Any binder to this site on 7,8-dihydroneopterin aldolase from Gammaproteobacteria faced a mixed surface, with charged, polar and nonpolar groups spread over strands, loops and a helix. Covering such a surface means displacing water, and each polar group that loses water needs a new partner. Here an antibody Fv was varied against the site, each candidate being built on and compared with the best design so far, called the template. All structures and outcomes were computed predictions, and none was tested experimentally.

Target sequence: MFWSSSVATIFIEQLCVETLIGIHDWERKVPQALYFDIEAEADISAAAKSDSIDDALNYTAMAEAIEQFVYESKRLLLESLVQDLAAYLLKQFTAVQNLQITVRKPQAIAAADCAGIRVQVSRN

Starting Fv: VH: EVQLVESGGGLVKPGGSLRLSCAASGFTISNYRMNWVRQAPGKGLEWVSSISRRRGFTYYPDSLKGRFTISRDSAKNSLYLQMNSLRADDTAVYYCARGPLKITRRTAGVLQYWGQGTLVTVSS VL: QPVLTQPPSVSGAPGQRITISCTGSSSNTRRQGHVHWYQQLPGTAPKLLIYGDNKRASGVPDRFSGSKSGTSASLAITGLQAEDEADYYCQSADLGIGGILTFGTGTKVTVL

Predicted structure:
Amino acid sequence: MFWSSSVATIFIEQLCVETLIGIHDWERKVPQALYFDIEAEADISAAAKSDSIDDALNYTAMAEAIEQFVYESKRLLLESLVQDLAAYLLKQFTAVQNLQITVRKPQAIAAADCAGIRVQVSRN
Amino acid sequence: EVQLVESGGGLVKPGGSLRLSCAASGFTISNYRMNWVRQAPGKGLEWVSSISRRRGFTYYPDSLKGRFTISRDSAKNSLYLQMNSLRADDTAVYYCARGPLKITRRTAGVLQYWGQGTLVTVSS
Amino acid sequence: QPVLTQPPSVSGAPGQRITISCTGSSSNTRRQGHVHWYQQLPGTAPKLLIYGDNKRASGVPDRFSGSKSGTSASLAITGLQAEDEADYYCQSADLGIGGILTFGTGTKVTVL
């Protein structure tokens, strides 16, 4: 059977989440705002055919999951936060095939608008 | 309907203490960033304190740190400001203000709903 | 602490266009978040007018508009009306430590 898959990128832009992040003494005590861009590639064929919320990738639920994961984080490094977040989202949202997470930390470098990390992970 | 009602203002002598309350209705207080903002008679608005949603991280300007404490009680759906070691220049109307439901880079710091304020007078 | 500087007063005749500037200090410009604007009518609590530099809050007439360029933001009022006579404040959050807020110095608008 040769049905064409409908693959779309679902995205969340500039989601702001505050958490303790970084290794400096003040960073362990003062929460910093992190800004997340999410791009999730998912097969939307079932939702497109059924017009059912149950078949759709729920980006509201994804935003809430990100917020909860990051709020509860005790990680020191942005690298470990974002790597573990990516793994967590792939586990929670099984329709996602490829995931790109960009996190920006405005406080990281005084002379720059921000510093950040971008990861891309696949379900394999 | 969102409502915020401040209470607990009054006359207090220098060096004294006062506890302000803000009763919230129409929303669950722990789901939103809550703020105290004050305005001395004939003067501008001054940010006093913030408490983040859920985890309840607290923020203060350096000049008030150690004297003022923001807190909330989810069971009473209420925000509090404990003010100690009061000075004459703490005389102001104190407003309770709620942040937005959606927190992004663009909405960060927005004070969407305000109470009517409660007057604190610090005088001999 | 960052400072958001506004002119102390601005005046205009009914029907005219006025603008109110809001300028951040140069030492903290990279950390300044988007600018929000509030109207405070005499004897009342502040009310949100503009958020995110240029988005009108619900119920705000389209004669109010906001913009931002670099460290400077601006609120414009076109078709100035007597009821626009009020105090106006800009405000932003620290981009890195989002719980820290800064208000502008405030501007009294007088309708002539």

Residues are numbered sequentially along each chain, not by an antibody scheme. H: and L: mark the heavy and light chains, and unprefixed residues are the target's.

The first candidate, H:R53K + H:T104D, exchanged one basic residue for another in CDR-H2 and put an acid into CDR-H3. The starting Fv had no reliable placement on the target, so neither original residue had assignable contacts. Predicted binding was weaker, and the start remained the template. The candidate could not be placed reliably either, leaving no structural explanation.

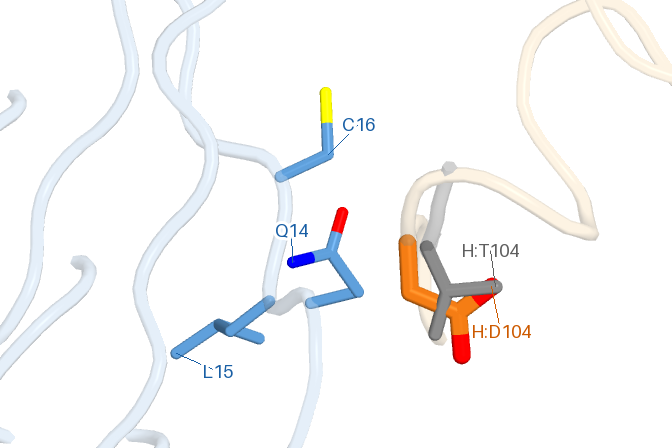
H:T104D beside target Gln14, Leu15 and Cys16, with the old side chain gray, the new one orange and target residues blue. Each close-up shows one of several predicted models, with close polar atoms joined by dashes; the text follows the consensus of the predictions, so the two can differ.

H:K102F replaced a CDR-H3 lysine, likewise without assignable contacts, with an aromatic residue. Computed binding rose sharply, and this candidate became the template. The Fv now took a defined position, with H:Phe102 resting against Leu15 on a strand and Thr60, Ala63, Glu64 and Glu67 on the helix. Despite the nearby acids, this spot probably rewarded nonpolar packing, whereas a lysine would have paid to bury its charge.

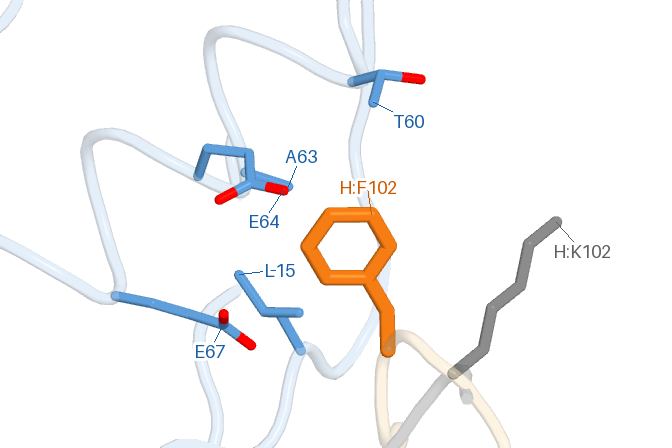
H:K102F among target Leu15, Thr60, Ala63, Glu64 and Glu67.

In L:R31H + L:G99E, the mutations fell on a CDR-L1 arginine that lay against Gln107 and hydrogen-bonded to it, and a CDR-L3 glycine whose backbone bonded to Glu18. By the model, this candidate was less likely to bind, and it was dropped. The Fv sat differently, with L:His31 making no lasting contact and L:Glu99 touching Val30. Losing the Gln107 bond or introducing an acid near Glu18 could each have been responsible.

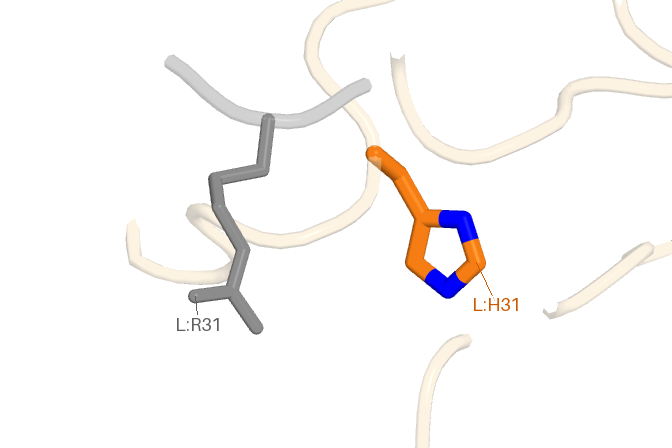
L:R31H, with the old binder laid onto the new pose and no target residue near enough to draw.

H:F102K + L:I97N put lysine in place of the ring between Leu15 and the helix, and asparagine in place of a CDR-L3 isoleucine that touched Gln32. Predicted binding was far weaker, so the template stood. The Fv could no longer be positioned with confidence. This agreed with the earlier single mutation at H:102, although L:Asn97 may have added to the loss.

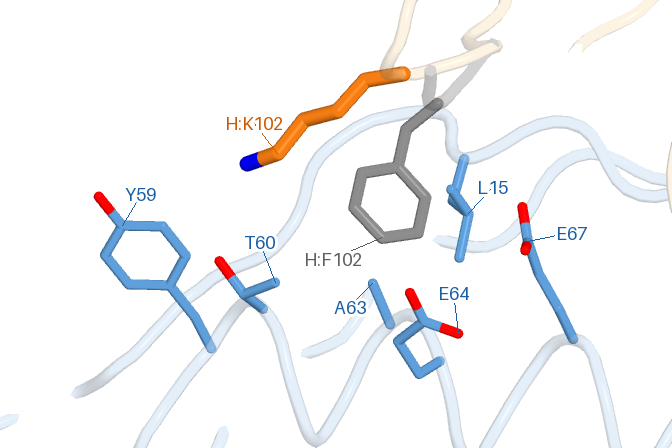
H:F102K laid onto the earlier design's pose, near target Leu15, Thr60, Ala63, Glu64 and Glu67.

The next candidate carried H:R53K + H:T104S. In the template, H:Arg53 formed a salt bridge with Glu67 and H:Thr104 leaned on Gln14. Computed binding hardly moved, and neither mutation was kept. H:Lys53 preserved the bridge and reached Tyr71, while H:Ser104 only grazed Glu13, Gln14 and Cys16. Elsewhere H:Phe57 gained Leu20, but it and H:Tyr59 stopped packing against Glu18, and H:Arg54 lost its bridge to Glu64. Gains and losses apparently balanced.

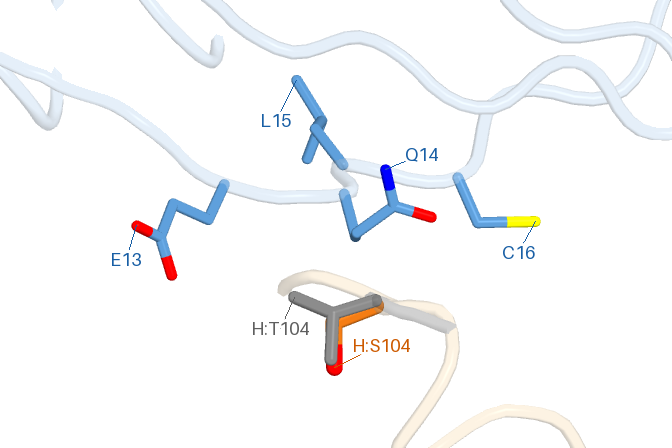
H:T104S alongside target Glu13, Gln14, Leu15 and Cys16.

H:A108V + L:G98A enlarged two small residues: a CDR-H3 alanine with no persistent contact, and a CDR-L3 glycine that brushed Glu18 and Ala33. Predicted binding was stronger, and both mutations entered the template. H:Val108 now met Cys16 and Tyr35, and L:Ala98 settled against Glu18, although H:Tyr59 lost its packing there. The added methyl groups plausibly filled gaps over the strands, but their separate contributions were unknown.

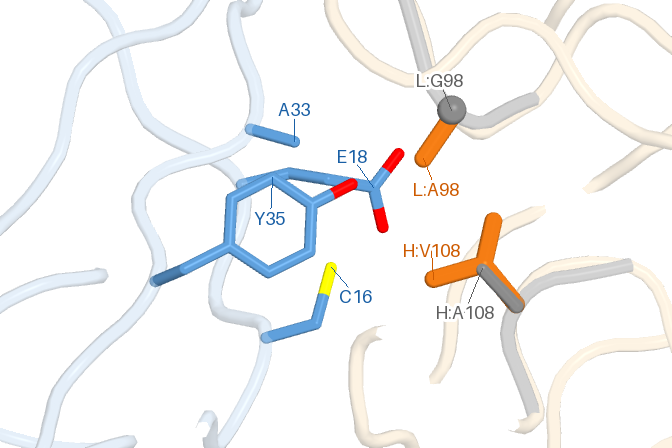
L:G98A and H:A108V with target Cys16, Glu18, Ala33 and Tyr35.

H:Y59L + L:I97S altered a CDR-H2 tyrosine hydrogen-bonded to Glu18 and the isoleucine that now covered Val30 and Gln32. Computed binding went down, and the template was retained. H:Leu59 had no steady partner, and L:Ser97 merely skimmed Glu18, Pro31 and Gln107. The bridges from H:Arg53 and H:Arg54 to Glu64 also disappeared, as did the contact of H:Phe57 with Glu18. Removing the hydroxyl, the nonpolar cover or both probably loosened the wider interface.

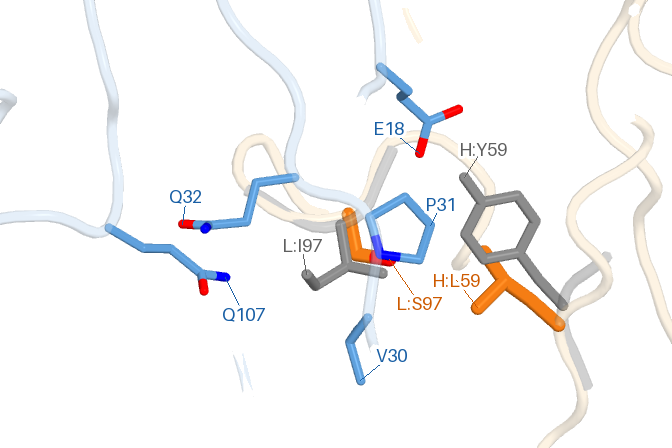
L:I97S and H:Y59L with target Glu18, Val30, Pro31, Gln32 and Gln107.

H:F57W + L:I97M changed the same isoleucine together with a CDR-H2 phenylalanine that spanned Glu18, Thr19, Pro31 and Tyr71. The model found this candidate about as likely to bind as the template, which stayed. H:Trp57 lay on Leu20 and Pro31, and L:Met97 kept Val30. H:Val108 lost Cys16 and Tyr35, and L:Arg31 its bond to Gln107. The contacts did not explain why these losses cost so little.

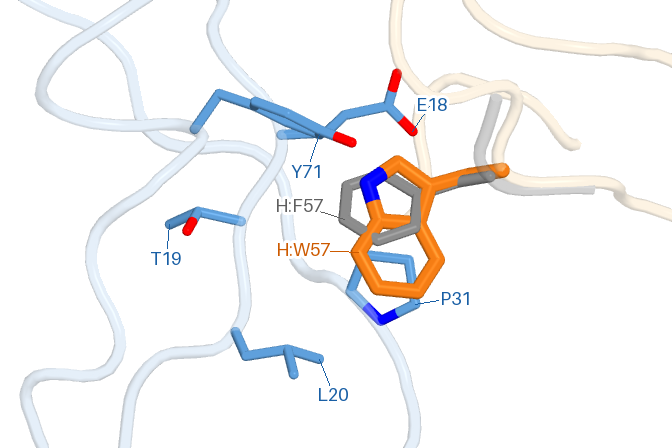
H:F57W, from the paired mutation, near target Glu18, Thr19, Leu20, Pro31 and Tyr71.

H:F57W was also made alone, enlarging the ring that touched Glu18, Thr19, Pro31 and Tyr71. Predicted binding was essentially unchanged, and phenylalanine remained in the template. Tryptophan reached the same residues, while H:Arg53 lost Glu64, H:Phe102 lost Leu15 and H:Val108 lost Cys16. The patch seemed to accommodate a larger ring without net benefit.

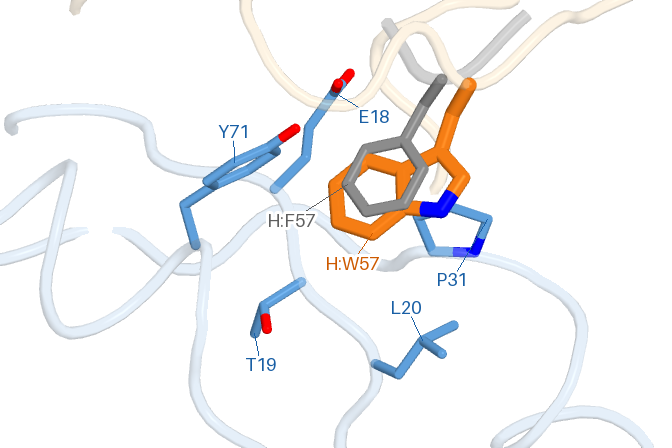
H:F57W alone, near target Glu18, Thr19, Leu20, Pro31 and Tyr71.

Both mutations in H:R33Y + H:Y59H affected partners of Glu18, which formed a salt bridge with the CDR-H1 arginine and a hydrogen bond with the tyrosine. Computed binding stayed about level, and the pair was not adopted. H:Tyr33 and H:His59 each hydrogen-bonded to Glu18, the former also packing against it. H:Phe57 gained Leu20, and H:Arg55 lost its packing with Tyr71. Neutral donors could apparently satisfy this carboxylate about as well as a set that included a charge.

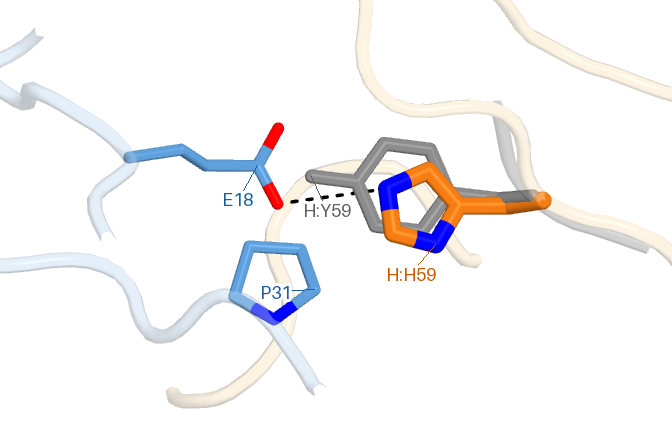
H:Y59H next to target Glu18 and Pro31.

H:R53K + H:F102L replaced the arginine then bridging Glu64 and Glu67, and the ring touching Leu15, Thr60, Ala63 and Glu64. There was little change in predicted binding, and the template held. H:Lys53 bridged Glu67 and touched Tyr71, while H:Leu102 retained only Ala63. H:Phe57 traded Glu18 for Leu20, and H:Arg54 lost Glu64. Nonpolar character at H:102 may therefore have mattered more than aromaticity, although H:Lys53 could have masked a loss.

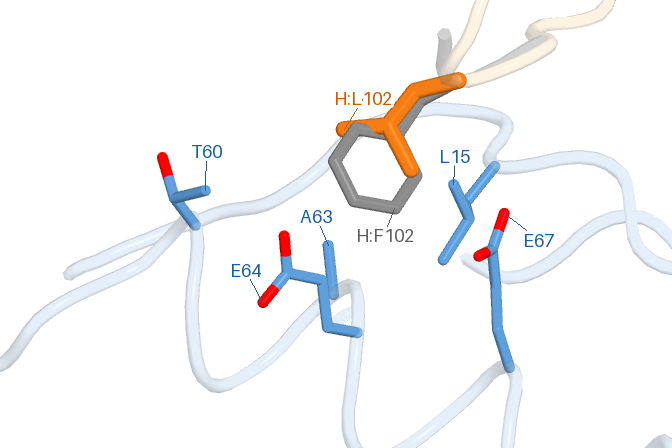
H:F102L among target Leu15, Thr60, Ala63, Glu64 and Glu67.

H:R53K + H:R105K turned two arginines into lysines. The first bridged Glu64 and Glu67; the second, in CDR-H3, paired its backbone with that of Gln14 and lay against Gln14 and Tyr35. Computed binding went up, making this candidate the template. H:Lys105 reproduced the arginine's contacts, and H:Lys53 bridged Glu67 while resting on Glu67 and Tyr71. H:Arg54 gave up its Glu64 bridge and packed against Glu67, and H:Phe57 added Leu20. Closer seating of CDR-H2 was one possible reason, but H:R53K had brought no gain in other pairings, so neither mutation could be credited alone.

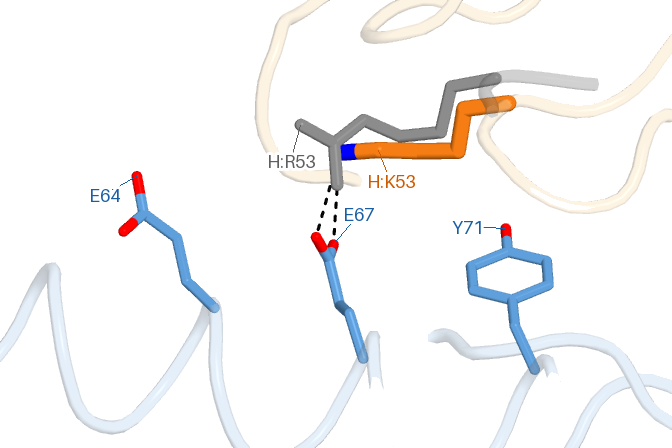
H:R53K facing target Glu64, Glu67 and Tyr71.

H:F57G + H:I103G placed glycine at two positions. H:Phe57 had covered Glu18, Thr19, Leu20, Pro31 and Tyr71, while H:Ile103 in CDR-H3 touched Cys16 and shared a backbone hydrogen bond with it. Predicted binding weakened, and the candidate was set aside. H:Gly57 scarcely reached Pro31, and H:Gly103 kept only the backbone bond. H:Lys53 and H:Arg54 also lost packing on the helix. New hydrogen bonds, from H:Ser52 to Glu18 and from the backbones of H:Arg55 and H:Gly56 to Tyr71, presumably could not offset the lost nonpolar surface and added flexibility.

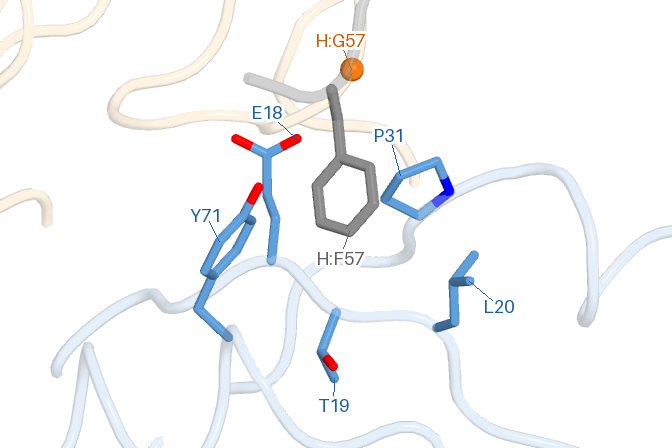
H:F57G with target Glu18, Thr19, Leu20, Pro31 and Tyr71.

H:R54Y + H:K105R changed a CDR-H2 arginine that bridged Glu67 and lay on Glu67 and Tyr71, along with the lysine beside Gln14 and Tyr35. By the model, binding was about equally likely, and the template was kept. H:Tyr54 preserved the packing without the salt bridge, and H:Arg105 made the same contacts as lysine. This suggested that charge was dispensable at H:54 and that either long basic residue suited H:105.

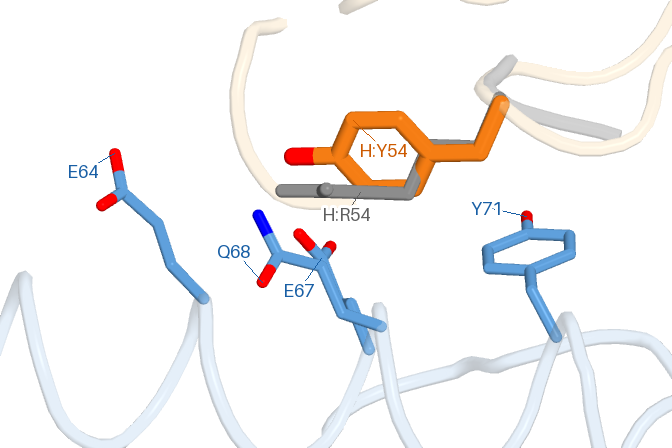
H:R54Y beside target Glu64, Glu67, Gln68 and Tyr71.

The best design overall thus carried H:R53K + H:K102F + H:R105K + H:A108V + L:G98A. Its predicted binding was far stronger than that of the start, and its interface was modelled with confidence.

Final Fv: VH: EVQLVESGGGLVKPGGSLRLSCAASGFTISNYRMNWVRQAPGKGLEWVSSISKRRGFTYYPDSLKGRFTISRDSAKNSLYLQMNSLRADDTAVYYCARGPLFITKRTVGVLQYWGQGTLVTVSS VL: QPVLTQPPSVSGAPGQRITISCTGSSSNTRRQGHVHWYQQLPGTAPKLLIYGDNKRASGVPDRFSGSKSGTSASLAITGLQAEDEADYYCQSADLGIAGILTFGTGTKVTVL

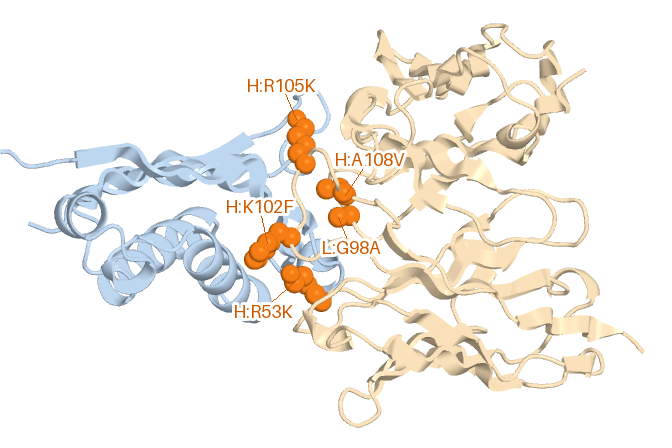
The whole final complex, with the target pale blue, the binder pale orange and side chains that differ from the start as orange spheres.

Above all, the predictions favored a nonpolar side chain at H:102, between Leu15 and the helix, where phenylalanine gave the only gain traceable to a single mutation and leucine appeared tolerable. Along the strands, they favored backbone pairing of H:103 and H:105 with Cys16 and Gln14, flanked by modest nonpolar groups such as H:Val108 and L:Ala98. The preferred designs also had an aromatic ring at H:57, a hydrophobic residue at L:97 over Val30, hydrogen-bond donors at H:33 and H:59 for Glu18, and arginine at L:31 near Gln107. At Glu67 and Tyr71, they had a basic residue at H:53 and a large one, not necessarily charged, at H:54. The clearest thing to avoid was lysine at H:102. On the less certain evidence of paired mutations, the predictions also disfavored glycines at H:57 and H:103, small polar residues at L:97, loss of the donor at H:59, and acids at H:104 or L:99.